# Side-chain replacements in a nanobody against a LiaF-like protein

A leucine on one of the target's strands offered the starting nanobody two kinds of grip: a greasy side chain to lean on and a backbone to hydrogen-bond with. The target was the cell wall-active antibiotics response LiaF-like C-terminal domain-containing protein from Mucilaginibacter. None of these binders was made or assayed, so every structure and binding effect is a prediction.

Target sequence: MINTAIPFAANPTDSIDSNTVFGEVRKIIISKDFKGGKINNVFGKTELDFTNADIHGLAVLDISETFGETIIIVPEDWRVETDQTLIMATYEDNRQAGAQNINHNKVLIITGCSIFASIKVVRRQY

Starting nanobody: QVQLQESGGGLVQAGGSLRLSCAASGTISSSDVMGWYRQAPGKEREFVATILSSGRTLYADSVKGRFTISRDNAKNTVYLQMNSLKPEDTAVYYCAVVSLGADNYPPSYLYWGQGTQVTVSS

Backbone model:
Amino acid sequence: MINTAIPFAANPTDSIDSNTVFGEVRKIIISKDFKGGKINNVFGKTELDFTNADIHGLAVLDISETFGETIIIVPEDWRVETDQTLIMATYEDNRQAGAQNINHNKVLIITGCSIFASIKVVRRQY
Amino acid sequence: QVQLQESGGGLVQAGGSLRLSCAASGTISSSDVMGWYRQAPGKEREFVATILSSGRTLYADSVKGRFTISRDNAKNTVYLQMNSLKPEDTAVYYCAVVSLGADNYPPSYLYWGQGTQVTVSS
Repeated sequence: MINTAIPFAANPTDSIDSNTVFGEVRKIIISKDFKGGKINNVFGKTELDFTNADIHGLAVLDISETFGETIIIVPEDWRVETDQTLIMATYEDNRQAGAQNINHNKVLIITGCSIFASIKVVRRQY
Repeated sequence: QVQLQESGGGLVQAGGSLRLSCAASGTISSSDVMGWYRQAPGKEREFVATILSSGRTLYADSVKGRFTISRDNAKNTVYLQMNSLKPEDTAVYYCAVVSLGADNYPPSYLYWGQGTQVTVSS
């Protein structure tokens, strides 16, 4: 962590770096200024729960997934966009069509590559 | 480790156009996500536009159809073409870069520029 990480309050809990090979990983993210991260999932299941997290602007989550399943649980007002390369893979966002109250200052971008895998975005209500 | 320099701001009459530029230097990649935010006096900083590594663009509803973001990867520069400007567009415009980092660095970083003032008179 040289010079560039310190000025933006480089809190380790504001980012994730998860590697899963065979198994299930569940992470509950409580950061109120989530910055993004990297997920590598091979033959596994990963669940990321952002229900009590927050974003101020933009966060990028880079997911590399092969023969796996990733579930991303977000607050209902987050704008979630995908830039994933999908190879025999699926991306689903269960947000209702015409949903209101999307906060354009809370943007989560999902990038990376999924191969024979799935990513599901689930909106959890309180 | 990333430096951002905005330019192109200024004073313009309503209905006019401006083009903002943001040059990034230091440790930066063509796959990093670049974008623009703005902050009017007394308001929170708000999202304006971003361009993804795939070239796909995203806009805030208030600027869609009027603003165009583009990127020159050879120069690590992002541009914001602002047309049909309104007094409501008056703000300091900030360039932002989300760096995904290398395998041996934290997963991502958000960097901000110093800002450039855009003032739209009626």

Numbering runs sequentially along each chain and follows no antibody scheme. CDR1, CDR2 and CDR3 are the nanobody's variable loops.

Candidate 1 combined L52H and R56L in CDR2 with D103G in CDR3. Binder Leu52 had rested on target Asp83 and Ile109, Arg56 had hydrogen-bonded to the target's Thr82 backbone, and Asp103 had formed a salt bridge with target Lys38. Compared with the starting design, its predicted binding was judged worse. No reliable pose emerged, and with a hydrophobic contact, a hydrogen bond and a charge pair all at stake, no single replacement could be blamed.

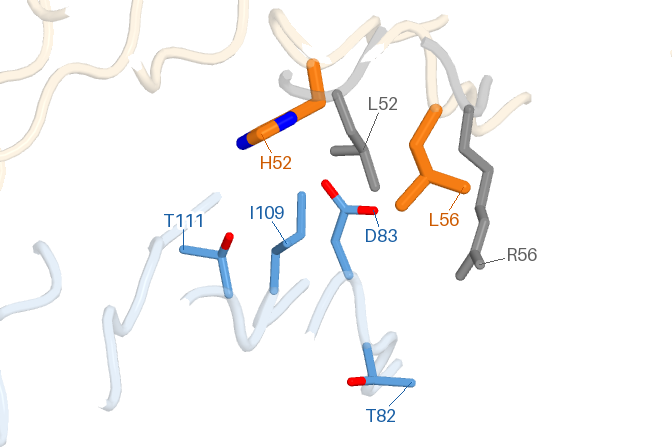
L52H and R56L on the earlier pose, with old side chains in gray, new ones in orange, and target Thr82, Asp83 and Ile109 in blue. Throughout, dashed lines are the polar contacts of just the one model drawn; the description keeps to bonds found in a majority of the models.

Candidate 2 carried L52R, L58F and S108E. Besides Leu52, this altered binder Leu58, which lay against target Glu81, and CDR3's Ser108, which hydrogen-bonded to the target's Lys35 backbone. Following these replacements, the nanobody was expected to bind less tightly. It could not be placed with confidence. Putting a charge where leucine had met target Ile109 was one plausible cost.

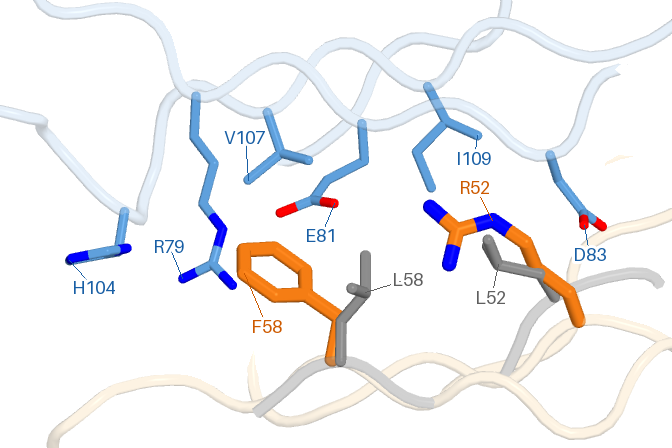
L52R and L58F near target Glu81, Asp83 and Ile109.

Candidate 3 made L110I in CDR3, where the leucine only grazed target Phe8, Lys35 and Leu58. With this replacement, modelled affinity was preserved, and the starting design remained the running best. Ile110 settled against target Lys35. Elsewhere, CDR3 gained contacts with target Asp62 and Lys38, while binder Arg45 lost its backbone hydrogen bond to target Asn105. These shifts may have cancelled out.

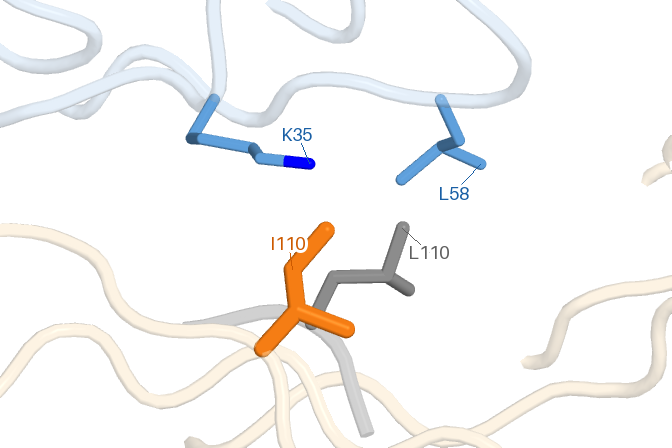
L110I beside target Lys35 and Leu58.

Candidate 4 made S54A in CDR2. The serine had hydrogen-bonded to target Asp83 through both its backbone and its hydroxyl. The predicted effect on affinity was detrimental. There was no dependable pose to inspect, but alanine is serine without the hydroxyl, so losing that donor to the aspartate was the simplest explanation.

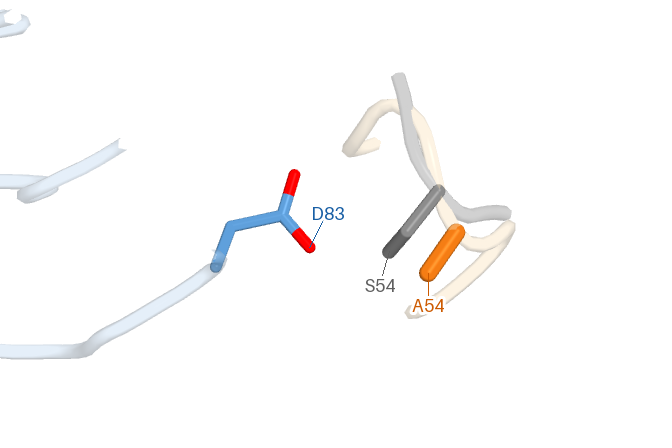
S54A beside target Asp83.

Candidate 5 paired L100F with L110I. In CDR3, Leu100 had leaned on target Val60, while Leu110 made only glancing contact. The predicted effect was weaker binding. The pose was uncertain, but L110I alone had been neutral, so suspicion fell on the phenylalanine, whose rigid ring may have fitted poorly beside target Val60.

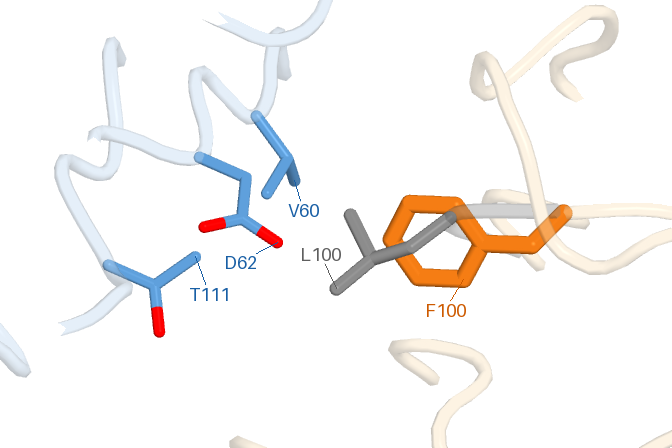
L100F near target Val60, Asp62 and Thr111.

Candidate 6 made V33L in CDR1, where the valine sat against target Leu58 and Val60. Set against the running best, its computed binding was judged worse. No convincing complex was found. Both residues are hydrophobic, so shape probably mattered: valine branches next to the backbone, whereas leucine carries its fork farther out.

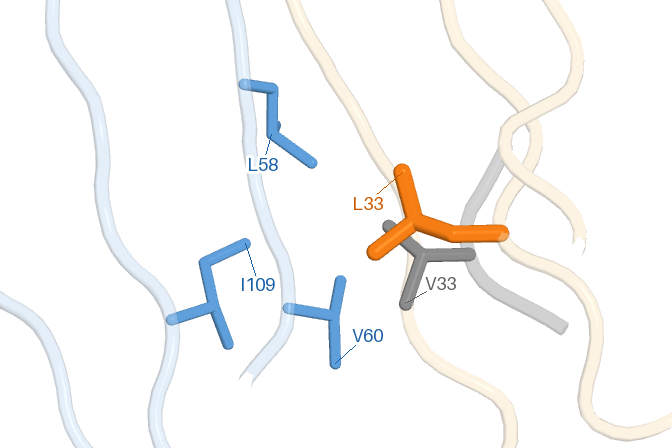
V33L near target Leu58, Val60 and Ile109.

Candidate 7 made L110R, replacing the leucine that skimmed target Phe8, Lys35 and Leu58. Following L110R, the nanobody was predicted to bind more tightly, and it became the running best. In a shifted pose, Arg110 formed a salt bridge with target Asp33 and hydrogen-bonded to the backbones of target Phe34 and Leu58. It also lay against target Lys35, despite their like charges. Binder Ser108 gained contacts with target Gly36 and Gly37, and Leu100 with target Asp62. Arginine's reach and hydrogen-bond donors probably engaged polar groups that leucine could not use.

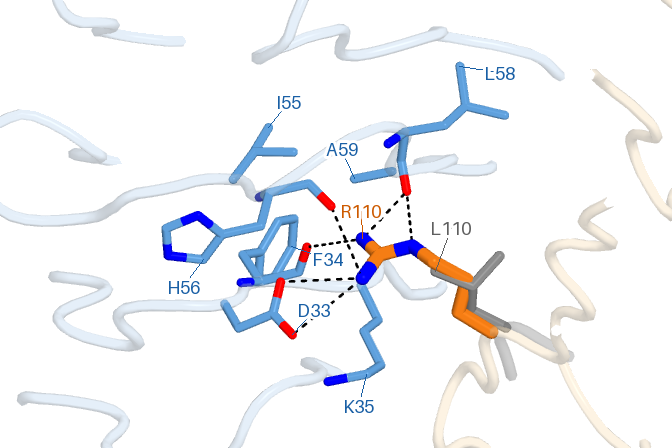
L110R among target Asp33, Phe34, Lys35 and Leu58.

Candidate 8 applied D103V, S108T and R110Y to that design. Binder Asp103 now only brushed target Lys38, Ser108 touched target Gly36 and bonded to the Gly37 backbone, and Arg110 held its new polar network. With these replacements, predicted affinity fell steeply. No trustworthy pose remained. Removing the arginine was a reasonable suspect, although its share could not be separated here.

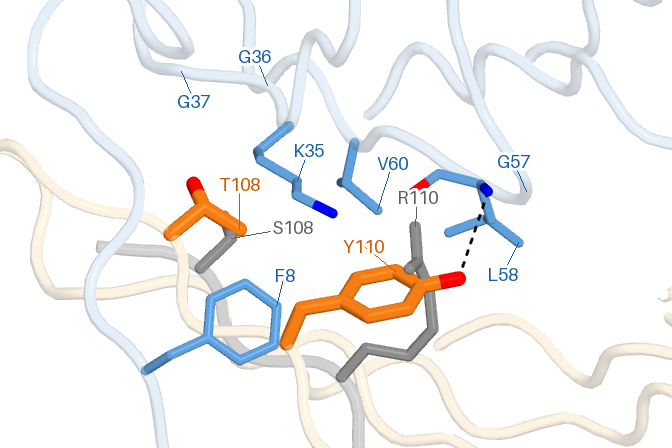
R110Y and S108T near target Lys35, Gly36, Gly37 and Leu58.

Candidate 9 combined V33I, R56S and R110K. Binder Val33 had touched target Leu58 and Val60, Arg56 had bonded to target Glu81 and Thr82, and Arg110 had reached target Asp33 and nearby backbone. The computed effect on affinity was strongly detrimental, and the binding geometry was unresolved. Serine lacks arginine's length and charge, and lysine keeps the charge without the flat array of donors, so both polar anchors may have suffered.

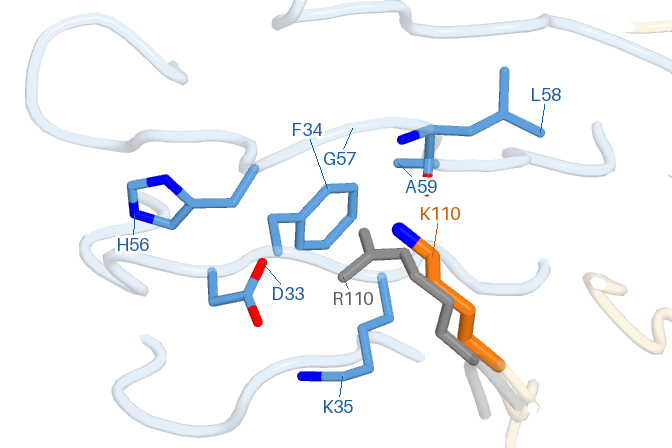
R110K on the earlier pose, with target Asp33, Phe34, Lys35 and Leu58.

Candidate 10 carried L52R, L58R and S108Q. The binder's two leucines had covered target Glu81, Asp83 and Ile109, and its serine had sat by target Gly36 and Gly37. The expected effect was much weaker binding. Without a credible pose the cause stayed open, but placing arginines near the target's acidic residues was evidently no guarantee of a gain.

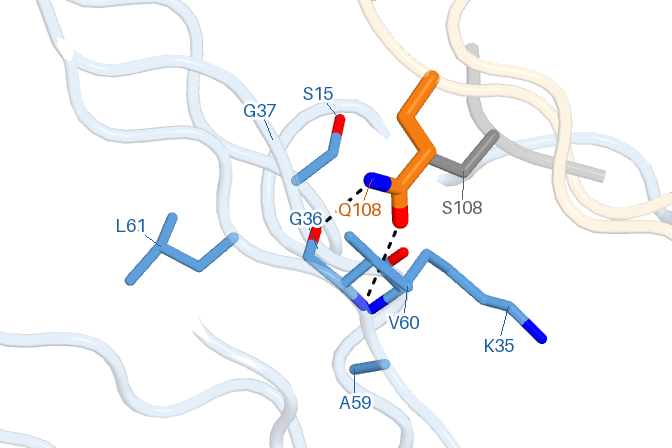
S108Q near target Lys35, Gly36, Gly37 and Val60.

Candidate 11 made D103S, at the aspartate that barely reached target Lys38. Weighed against the running best, its predicted binding was judged equivalent, and the replacement was not kept. Ser103 grazed target Asp17, and binder Ser53 lost a hydrogen bond to target Asp83. The charge of binder Asp103 apparently contributed little in this pose.

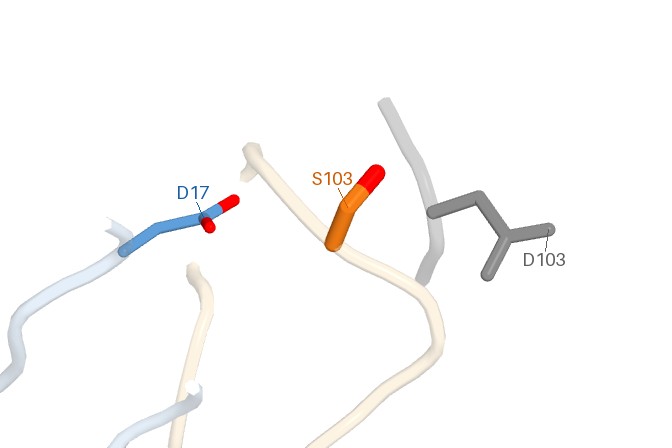
D103S near target Asp17, with the old binder laid onto the new pose.

Candidate 12 paired L58F with S108D. Binder Leu58 had rested on target Glu81, and Ser108 on target Gly36 and Gly37. After these replacements, the nanobody was expected to hold the target less tightly. The pose moved, with Phe58 touching target Glu81 and Ile109 and Asp108 touching target Ser15 and Lys35. Binder Arg56 switched its salt bridge from target Glu81 to Asp83, while binder Ser53 and Leu100 lost contacts. Partly burying a carboxylate without a salt bridge may have been costly, though neither replacement was tested alone.

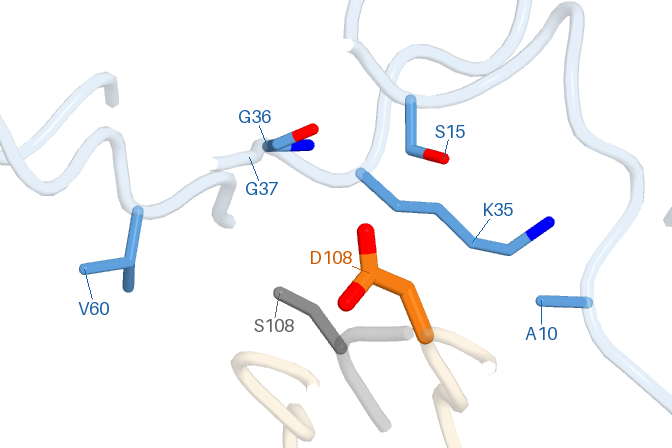
S108D near target Ser15, Lys35, Gly36 and Gly37.

Candidate 13 made R110Y alone, at the arginine that engaged target Asp33, Phe34, Lys35 and Leu58. With tyrosine there, modelled affinity dropped. Tyr110 kept the contact with target Lys35 and the bond to the Leu58 backbone, but lost the Asp33 salt bridge and the Phe34 bond, which probably explained the decline. The fall was smaller than in candidate 8, suggesting that the other replacements there had added harm.

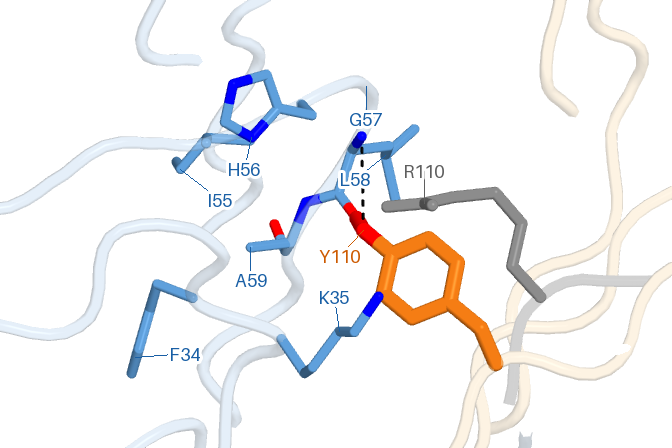
R110Y beside target Phe34, Lys35 and Leu58.

Candidate 14 combined P106E and Y109K in CDR3. Pro106 had lain against target Asp17, while Tyr109 had no persistent partner in the running best. The expected effect on affinity was beneficial, and both replacements were carried forward. Glu106 made no lasting contact and Lys109 only brushed target Lys35, so their own contacts did not explain the gain. Binder Leu100 did gain packing on target Gly37 and Lys38, and binder Tyr37 a bond to the target's Gly57 backbone, so the loop may have settled more favorably.

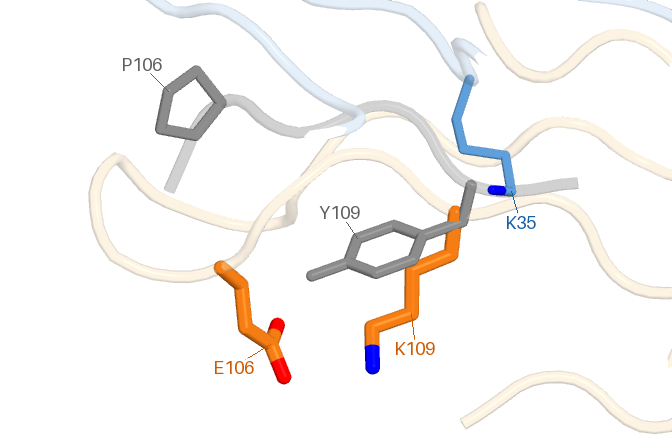
P106E and Y109K with target Lys35, the old binder laid onto the new pose.

Candidate 15 carried R56N, L100D and P107N. Binder Arg56 had bonded to the target's Thr82 backbone, Leu100 had nestled among target Gly37, Lys38, Val60 and Asp62, and Pro107 had grazed target Ser15. The computed effect was far weaker binding. Asn56 hydrogen-bonded to target Asp83, Asn107 found no stable partner, and binder Gly101 and Ser108 lost contacts. Asp100 gave up the leucine's packing and sat near the like charge of target Asp62, a plausible main cause that was not isolated.

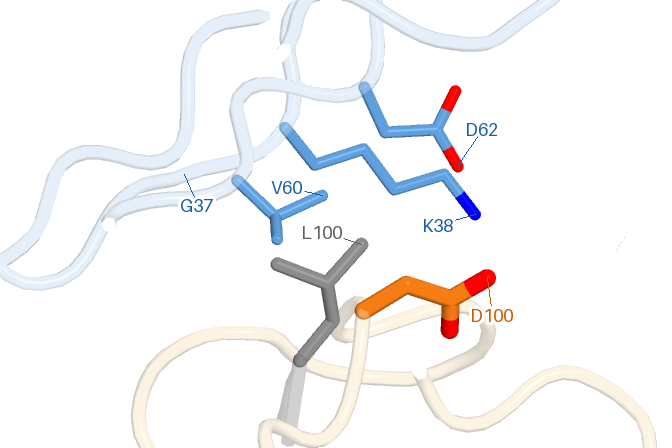
L100D among target Gly37, Lys38, Val60 and Asp62.

Candidate 16 made R56K, at the arginine bonded to the target's Thr82 backbone. Compared with the running best, its computed binding was judged equivalent, so arginine stayed. Lys56 made the same hydrogen bond, suggesting that either long, positive side chain could serve.

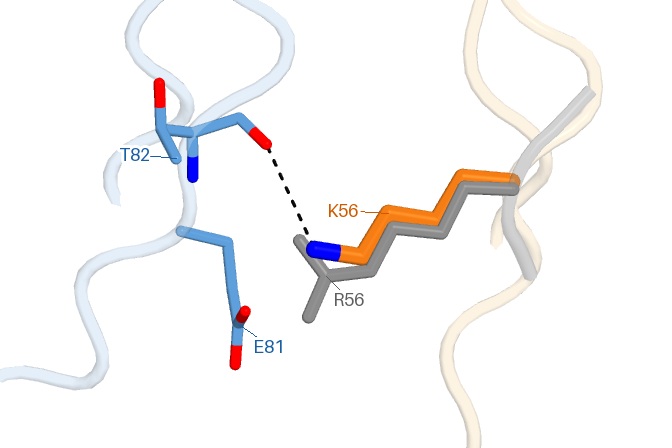
R56K beside target Glu81 and Thr82.

Candidate 17 combined V33I, R56K and S108I. Binder Val33 had touched target Val60, Arg56 had bonded to target Thr82, and Ser108 had contacted target Ser15, Lys35, Gly36 and Gly37. Following these replacements, the nanobody was predicted to bind more tightly, and it became the running best. Ile33 stayed on target Val60, Lys56 kept its bond and added a salt bridge to target Glu81, and Ile108 lay against target Gly37, Lys38 and Val60. The pose shifted, bringing binder Phe47 and Thr50 onto target Leu58 and binder Glu44 to target His56, while binder Tyr37 lost its hydrogen bonds. Since R56K alone had been neutral, added hydrophobic packing was a plausible reason, but neither isoleucine could be credited individually.

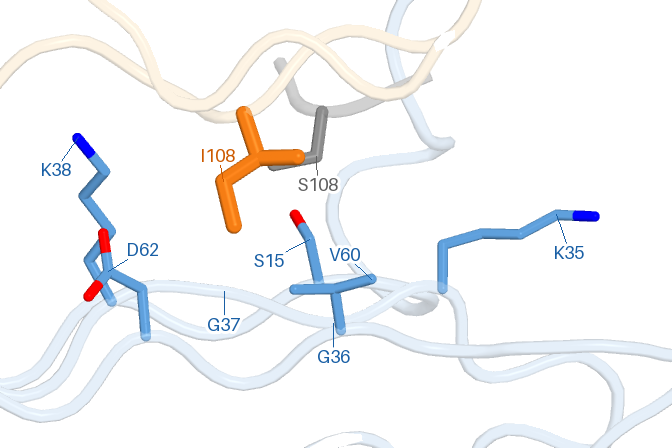
S108I among target Gly37, Lys38 and Val60.

Candidate 17 was the best design overall, with far better predicted binding than the start and a confidently modelled interface. It carried V33I, R56K, P106E, S108I, Y109K and L110R.

Final nanobody: QVQLQESGGGLVQAGGSLRLSCAASGTISSSDIMGWYRQAPGKEREFVATILSSGKTLYADSVKGRFTISRDNAKNTVYLQMNSLKPEDTAVYYCAVVSLGADNYEPIKRYWGQGTQVTVSS

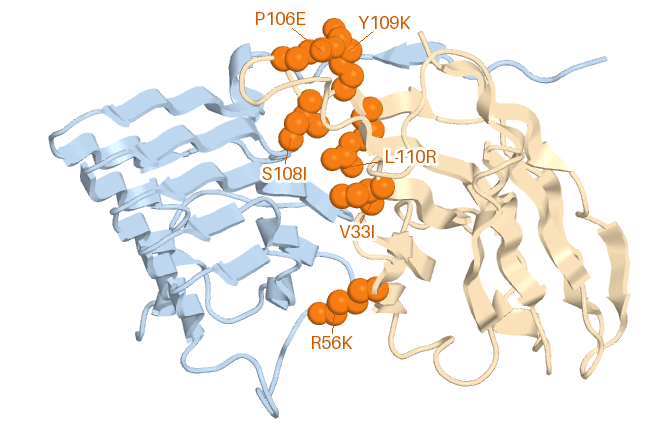
The final complex, with the target in pale blue, the binder in pale orange and the side chains that differ from the start as orange spheres.

Taken together, the predictions favored hydrophobic cover for target Leu58 and Val60, supplied by binder Tyr37, Phe47, Thr50 and Val98, valine or isoleucine at position 33, and, in the best combination, isoleucine at 108. Facing target Glu81 to Asp83, they favored leucines at binder positions 52 and 58, the serine hydroxyl at 54, and arginine or lysine at 56. In CDR3 they favored leucine at 100 and arginine at 110. That arginine was the only replacement predicted to help on its own, although in the final pose it bonded to the backbones of target Lys35 and Leu58 and no longer paired with Asp33.

The predictions argued against leucine at binder position 33, alanine at 54 and tyrosine in place of Arg110. Less certainly, because these came in combinations, they disfavored histidine or arginine at 52, phenylalanine or arginine at 58, acidic residues at 108, and phenylalanine or aspartate at 100. What this target appeared to want was well-fitted nonpolar side chains over its strands, flanked by hydrogen-bond donors for its acidic residues and exposed backbone.